# Nanobody substitutions against a DUF370 domain-containing protein

The target is a DUF370 domain-containing protein from Eubacteriaceae.

Target sequence: MLLHLGEDEMVLLKDIVAIINLEQDYIPKYTQEFLEIVEEKGLIKRISQNPKSFVLTEIDHKFFIYYSPISSSTLLKRMGFIDRLSQEELI

Starting nanobody, numbered sequentially along the chain: QVQLVESGGGLVQAGGSLRLSCAASGITFSDFNMAWYRQDPGKQRALVARITWLKWLKYDDSVKGRFTISRDNAKNTVHLQMNSLKPEDTAVYYCNADDASRGLDYWGQGTQVTVSS

Predicted complex (target, then binder):
Amino acid sequence: MLLHLGEDEMVLLKDIVAIINLEQDYIPKYTQEFLEIVEEKGLIKRISQNPKSFVLTEIDHKFFIYYSPISSSTLLKRMGFIDRLSQEELI
Amino acid sequence: QVQLVESGGGLVQAGGSLRLSCAASGITFSDFNMAWYRQDPGKQRALVARITWLKWLKYDDSVKGRFTISRDNAKNTVHLQMNSLKPEDTAVYYCNADDASRGLDYWGQGTQVTVSS
């Protein structure tokens, strides 16, 4: 199952590690530090220069990072609709 | 050719203010984290303030509440507003642009700030 992240970027739901809301006025320091570390270690796709969400994926122990123009709430709604049939546990 | 050109340094009395500016060219500015570093004679450069490409802020504890970093992505500029200056703030200030995901790290020529008592 695929989640659309904006433009022509899609990711497998199973590969998603985290979705972070970037529309907040305040991003906690620990979240900022986490994103800095991941950016140093992973491949980044800036789908938008004004992203509404950060999507972290992991494939074969490699991080792939997407900065999406789609809000985290919209992505979660899309995941919830897709996942209703298949996902009853947190990863 | 990447260029970072600082301006706005000079001599100021303690308690005064300066505004440093850094004009960037030759980069996709909105992708870069921008920062101001200082260098004291015989020492390594130390972070003063940073504003990420997501506009998140980090300050050295010694300047919190006195200095403000800002960026203007439309003009490819980063600024450091330096208020309530102290003699201890005397240093050469450098503009830095980095994109760690690409291993890119660029530096300006530096601008002298001198705070007299």
């Amino acid at each position: 199952m695929l989640l659309h992240l904006g433009e022509d970027e899609m990711v497998l739901l199973k590969d998603i590690v985290a979705i972070i809301n970037l529309e907040q006025d305040y991003i906690p320091k620990y979240t900022q530090e986490f994103l800095e570390i991941v950016e140093e270690k992973g491949l980044i796709k800036r789908i938008s220069q004004n992203p509404k969400s950060f999507v972290l994926t992991e494939i074969d122990h490699k991080f792939f990072i997407y900065y999406s123009p789609i809000s985290s709430s919209t992505l979660l709604k899309r995941m919830g609709f897709i996942d209703r049939l298949s996902q009853e546990e947190l990863i | 050719q990447v260029q970072l050109v600082e301006s706005g340094g000079g001599l100021v009395q303690a308690g005064g203010s300066l505004r440093l500016s850094c004009a960037a060219s030759g980069i996709t500015f909105s992708d870069f984290n921008m920062a101001w570093y200082r260098q004291d004679p015989g020492k390594q450069r130390a972070l003063v303030a940073r504003i990420t490409w997501l506009k998140w802020l980090k300050y050295d504890d010694s300047v919190k509440g006195r200095f403000t970093i800002s960026r203007d992505n439309a003009k490819n500029t980063v600024h450091l507003q330096m208020n309530s200056l102290k003699p201890e703030d005397t240093a050469v200030y450098y503009c830095n642009a980095d994109d760690a995901s690409r291993g890119l790290d660029y530096w300006g020529q530096g601008t002298q700030v001198t705070v007299s008592s």

Every structure and effect on binding described here comes from computation, not experiment.

## Variant 1

The binder's Asp31 (CDR1) touches target Arg46 and hydrogen-bonds to Gln49. Its Trp53 (CDR2) hydrogen-bonds to target Glu39 and rests against Arg46, Pro51 and Tyr67. True or false: serine in place of Asp31, with leucine in place of Trp53, weakens predicted binding.

Prediction: True, by a large margin, and no reliable binding arrangement emerges. Losing the acid, the broad indole ring or both could be responsible. The starting design remains the current lead.

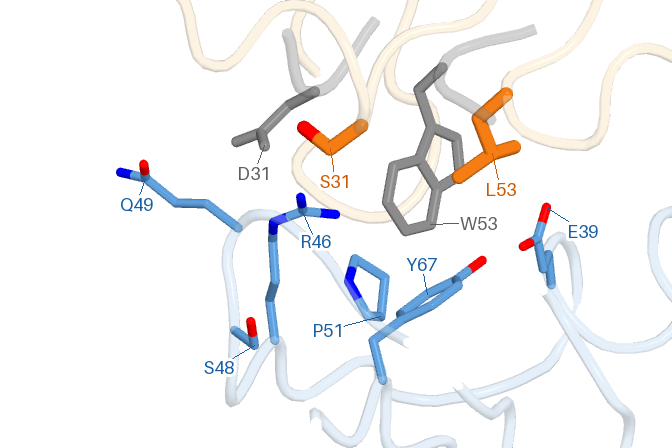
Serine replacing Asp31 and leucine replacing Trp53 near target Glu39, Arg46, Gln49, Pro51 and Tyr67, with old side chains gray, new ones orange and target residues blue. Each close-up shows one of several predicted models, with close polar atoms joined by dashes; a bond that most other predictions lack is treated as absent in the text.

## Variant 2

Binder Asp31 meets target Arg46 and Gln49, while Ser101 (CDR3) touches target Ile44. How does lysine in place of Asp31, with methionine in place of Ser101, change affinity?

Prediction: It probably lowers it sharply, and the binder's placement becomes uncertain. Lysine may repel target Arg46, though the bulkier methionine could also contribute.

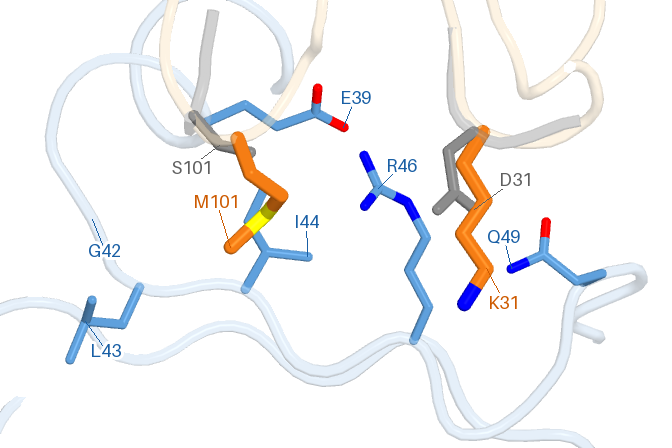
Lysine at 31 and methionine at 101, overlaid on the earlier pose near target Ile44, Arg46 and Gln49.

## Variant 3

Binder Asp99 (CDR3) forms a salt bridge with target Arg46. Is binding gained or reduced with arginine in place of Asp99?

Prediction: Greatly reduced, with no dependable model of the complex. Reversing the charge likely turns attraction to target Arg46 into repulsion.

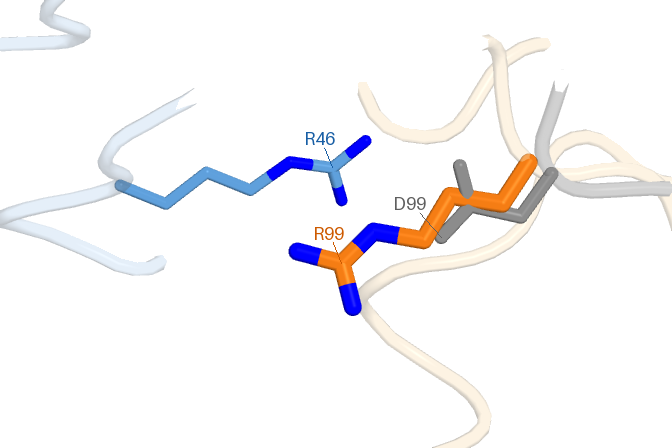
Arginine replacing Asp99 beside target Arg46.

## Variant 4

In the binder's CDR3, Arg102 sits near the similarly charged target Arg46, and Leu104 makes no lasting target contact. True or false: leucine in place of Arg102, with glutamate in place of Leu104, weakens predicted binding.

Prediction: True, and the docking becomes uncertain. Removing a repulsion should help, so the contacts do not explain this loss.

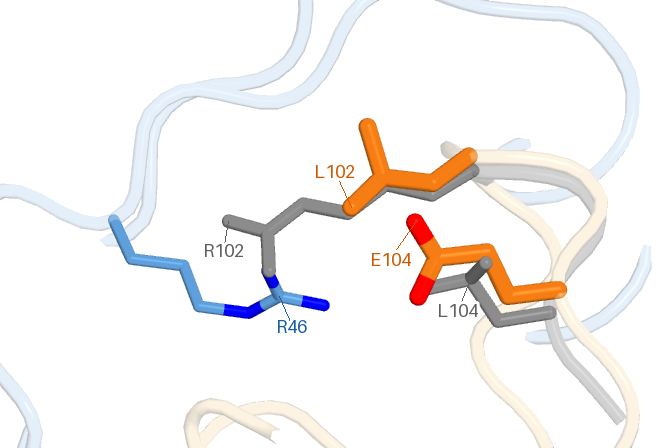
Leucine at 102 and glutamate at 104, shown with target Arg46.

## Variant 5

Binder Ser30 (CDR1) only grazes target Gln49, and Asp105 (CDR3) has no stable target partner. How does proline in place of Ser30, with asparagine in place of Asp105, change affinity?

Prediction: It probably raises it, and this variant becomes the current lead. Pro30 and its neighbor Asp31 now nestle against target Gln49, while Asn105 still has no partner. Proline may steady the loop, although this pair cannot separate the two effects.

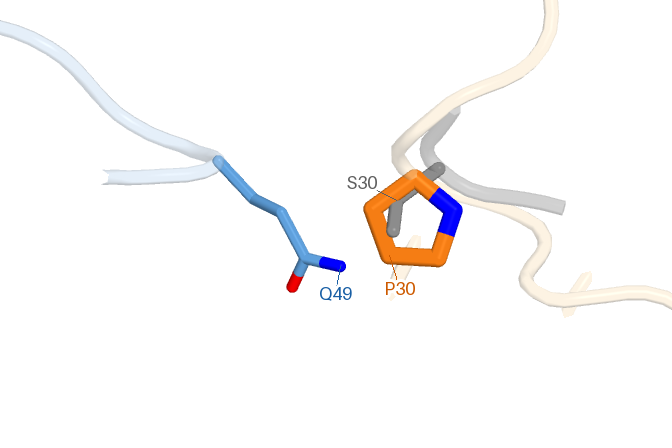
Proline replacing Ser30 beside target Gln49.

## Variant 6

Binder Leu54 (CDR2) lies against target Pro51 and Tyr67. Is binding gained or reduced with alanine in place of Leu54?

Prediction: Greatly reduced, and the binder finds no convincing position. A methyl group is probably too small to cover this hydrophobic patch.

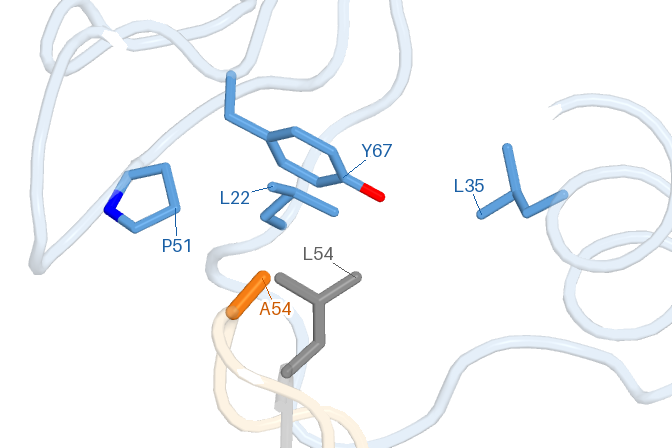
Alanine replacing Leu54 near target Leu22, Leu35, Pro51 and Tyr67.

## Variant 7

Binder Trp56 (CDR2) contacts target Leu22, Ile27, Gln32 and Leu35. True or false: phenylalanine in place of Trp56 weakens predicted binding.

Prediction: False. Modelled binding strengthens, making this the current lead. Phe56 keeps target Ile27, Gln32 and Leu35 but lets go of Leu22. The smaller ring may fit this mostly nonpolar surface more comfortably, though no new contact accounts for the gain.

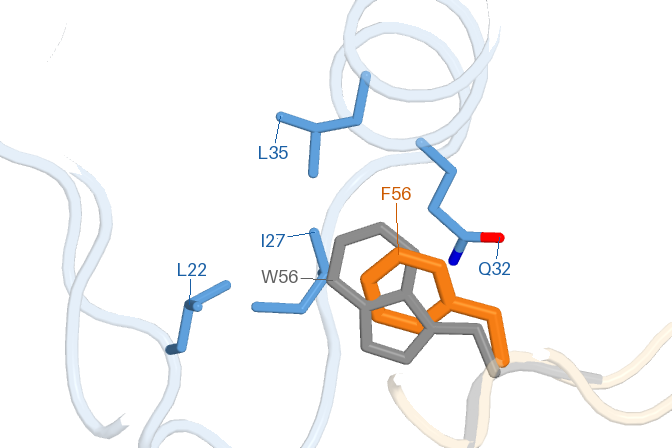
Phenylalanine replacing Trp56 near target Leu22, Ile27, Gln32 and Leu35.

## Variant 8

Binder Leu54 still covers target Pro51 and Tyr67. How does methionine in place of Leu54 change affinity?

Prediction: It probably lowers it substantially. Met54 keeps both partners and also reaches target Leu22, so the contacts alone do not explain the drop. Leucine's branched shape may matter as much as its hydrophobicity.

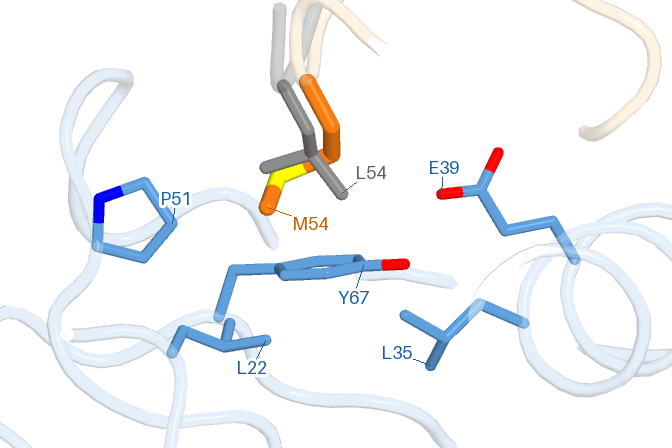
Methionine replacing Leu54 near target Leu22, Pro51 and Tyr67.

## Variant 9

Binder Asp31 now hydrogen-bonds to target Gln49 and touches Arg46, with which it shares a backbone hydrogen bond. Binder Thr52 (CDR2) has no consistent target contact. Is binding gained or reduced with glutamate in place of Asp31 and serine in place of Thr52?

Prediction: Gained, and both substitutions enter the current lead. Glu31 keeps the hydrogen bonds, leans on target Gln49 and adds a salt bridge with Arg46. Ser52 makes no steady contact, but binder Arg50 gains a salt bridge with target Glu36. Glutamate's longer reach plausibly helps, although neither substitution is tested alone.

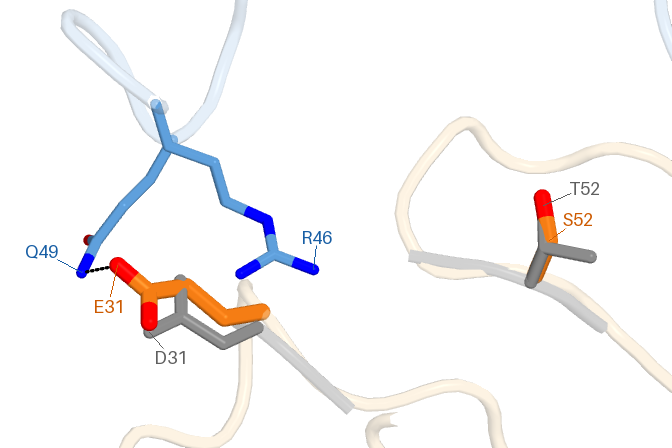
Glutamate at 31 and serine at 52, shown with target Arg46 and Gln49.

## Variant 10

Binder Leu54 meets target Pro51 and Tyr67, while Phe56 meets Ile27, Gln32 and Leu35. True or false: glutamate in place of Leu54, with leucine in place of Phe56, weakens predicted binding.

Prediction: True, markedly, and no trustworthy pose results. A charge on a hydrophobic patch is probably costly, and losing the aromatic ring may add to that.

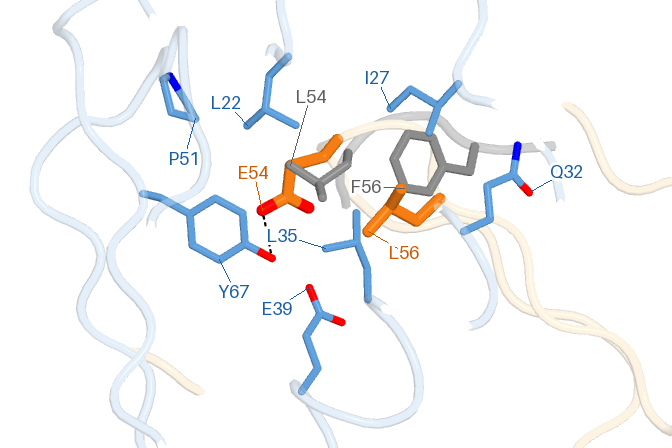
Glutamate at 54 and leucine at 56 near target Ile27, Gln32, Leu35, Pro51 and Tyr67.

## Variant 11

Binder Phe56 rests on target Ile27, Gln32 and Leu35. Binder Ser101 now touches target Glu39 and Ile44, with a hydrogen bond between its backbone and that of Glu39. How does valine in place of Phe56, with aspartate in place of Ser101, change affinity?

Prediction: It probably lowers it steeply, leaving the binding geometry unresolved. Valine may be too short to span its patch, aspartate may repel target Glu39, or both.

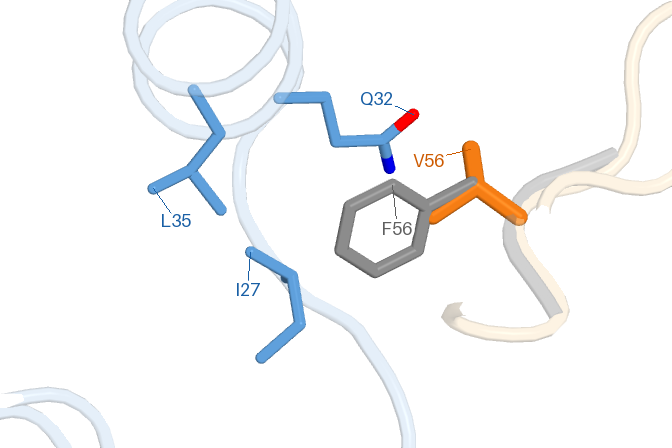
Valine replacing Phe56, overlaid on the earlier pose near target Ile27, Gln32 and Leu35.

## Variant 12

Binder Leu54 contacts target Pro51 and Tyr67, and Ala100 (CDR3) contacts target Glu40. Is binding gained or reduced with tyrosine in place of Leu54 and valine in place of Ala100?

Prediction: Heavily reduced, without a well-defined complex. Either larger side chain could crowd the interface. Position 54 is a plausible cause, given its other replacements.

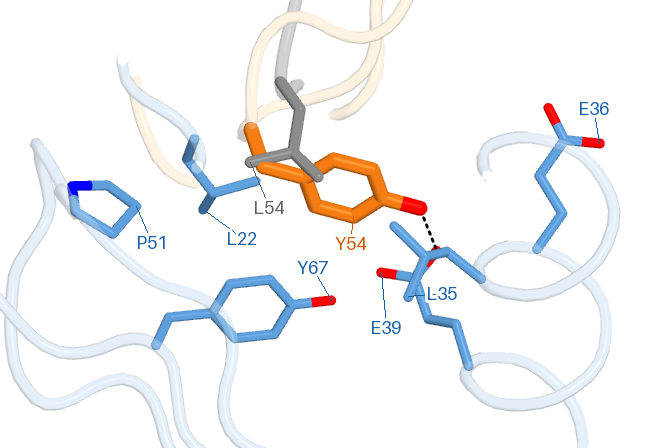
Tyrosine replacing Leu54 near target Leu35, Glu39, Pro51 and Tyr67.

## Variant 13

Binder Glu31 has a salt bridge and a backbone hydrogen bond with target Arg46, and hydrogen-bonds to Gln49. True or false: arginine in place of Glu31 weakens predicted binding.

Prediction: True, severely, and the binder cannot be placed reliably. A positive charge facing target Arg46 is the likely cause, consistent with the earlier lysine variant.

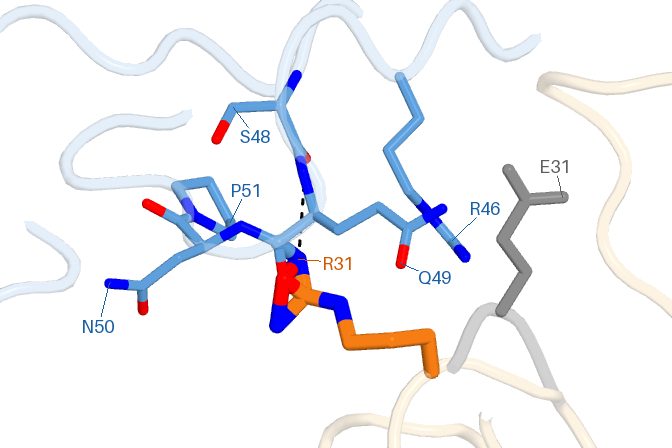
Arginine replacing Glu31 near target Arg46, Ser48 and Gln49.

## Variant 14

Binder Pro30 sits against target Gln49. How does glycine in place of Pro30 change affinity?

Prediction: It probably lowers it. Gly30 merely brushes target Gln49, and binder Glu31 loses its salt bridge with Arg46 and its hydrogen bonds to Arg46 and Gln49. This suggests that proline's rigidity holds its neighbor in position.

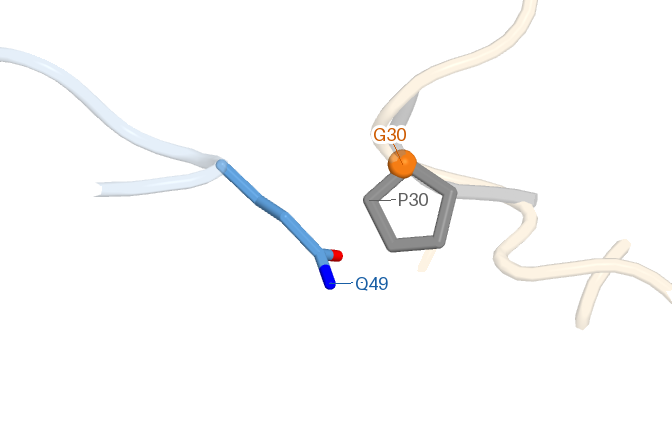
Glycine replacing Pro30 beside target Gln49.

## Variant 15

In the current lead, Glu31 makes both polar and packing contacts with target Arg46 and Gln49. Is binding gained or reduced with leucine in place of Glu31?

Prediction: Strongly reduced. Leu31 still touches both residues, but the salt bridge and hydrogen bonds vanish. Binder Trp53 also loses its packing against target Gln49, as does Ser101 against target Glu39. Filling the space is apparently insufficient without the carboxylate.

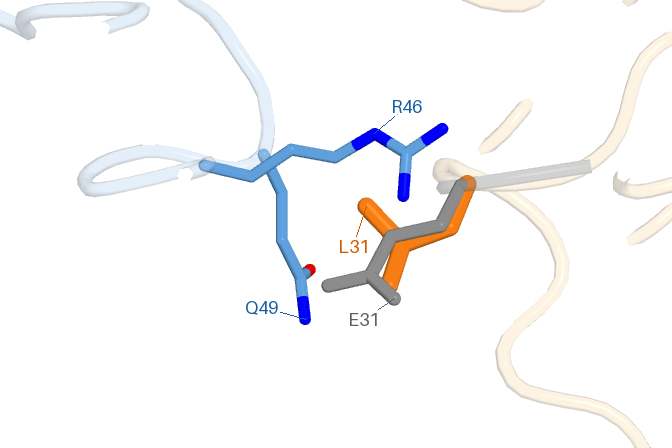
Leucine replacing Glu31 near target Arg46 and Gln49.

## Variant 16

Binder Pro30 contacts target Gln49, while Ser101 lies against target Ile44 and bonds to the backbone of Glu39. True or false: serine in place of Pro30, with leucine in place of Ser101, weakens predicted binding.

Prediction: True, by a wide margin, with no credible docked structure. Earlier designs dock with Ser30, which points toward crowding by Leu101, but the effects are not separated.

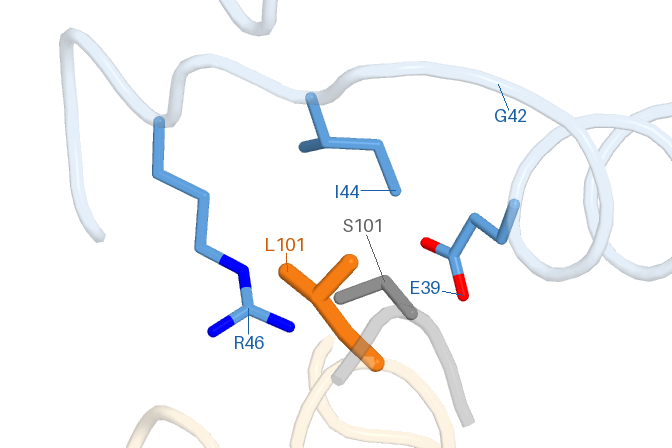
Leucine replacing Ser101 near target Glu39, Gly42, Ile44 and Arg46.

## The best design

Variant 9 is the best overall, carrying Pro30, Glu31, Ser52, Phe56 and Asn105. Its interface is modelled with confidence, and its predicted binding is far stronger than the starting design's.

Final sequence: QVQLVESGGGLVQAGGSLRLSCAASGITFPEFNMAWYRQDPGKQRALVARISWLKFLKYDDSVKGRFTISRDNAKNTVHLQMNSLKPEDTAVYYCNADDASRGLNYWGQGTQVTVSS

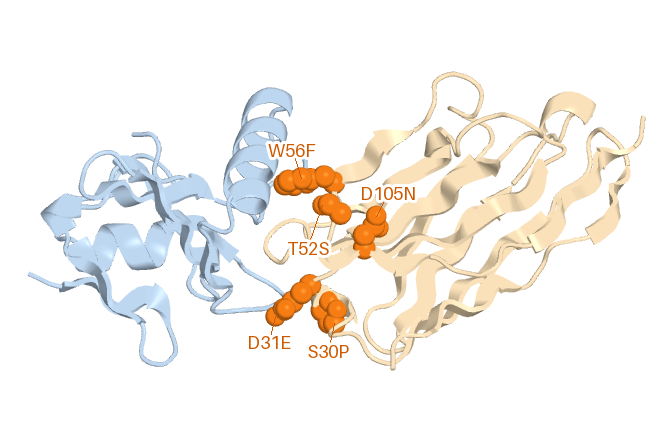
The final complex, with the target pale blue, the binder pale orange and side chains that differ from the start as orange spheres.

## What the target wants

The predictions favor acids around target Arg46: glutamate at binder position 31, apparently steadied by Pro30, and aspartate at 99. They also favor closely fitted hydrophobic groups in CDR2, with leucine at 54 against target Pro51 and Tyr67, and phenylalanine at 56 against Ile27, Gln32 and Leu35.

The best model also has binder Trp53 spanning target Glu39, Arg46, Gln49, Pro51 and Tyr67, and binder Arg50 paired with target Glu36. Small residues at binder positions 100 and 101 meet target Glu39, Glu40 and Ile44. These preferences are less certain, since none is tested alone.

The predictions argue against positive charge at binder positions 31 or 99, leucine at 31, glycine at 30, and every tested replacement for Leu54. More tentatively, they disfavor nonaromatic residues at 56 and larger or acidic ones at 101.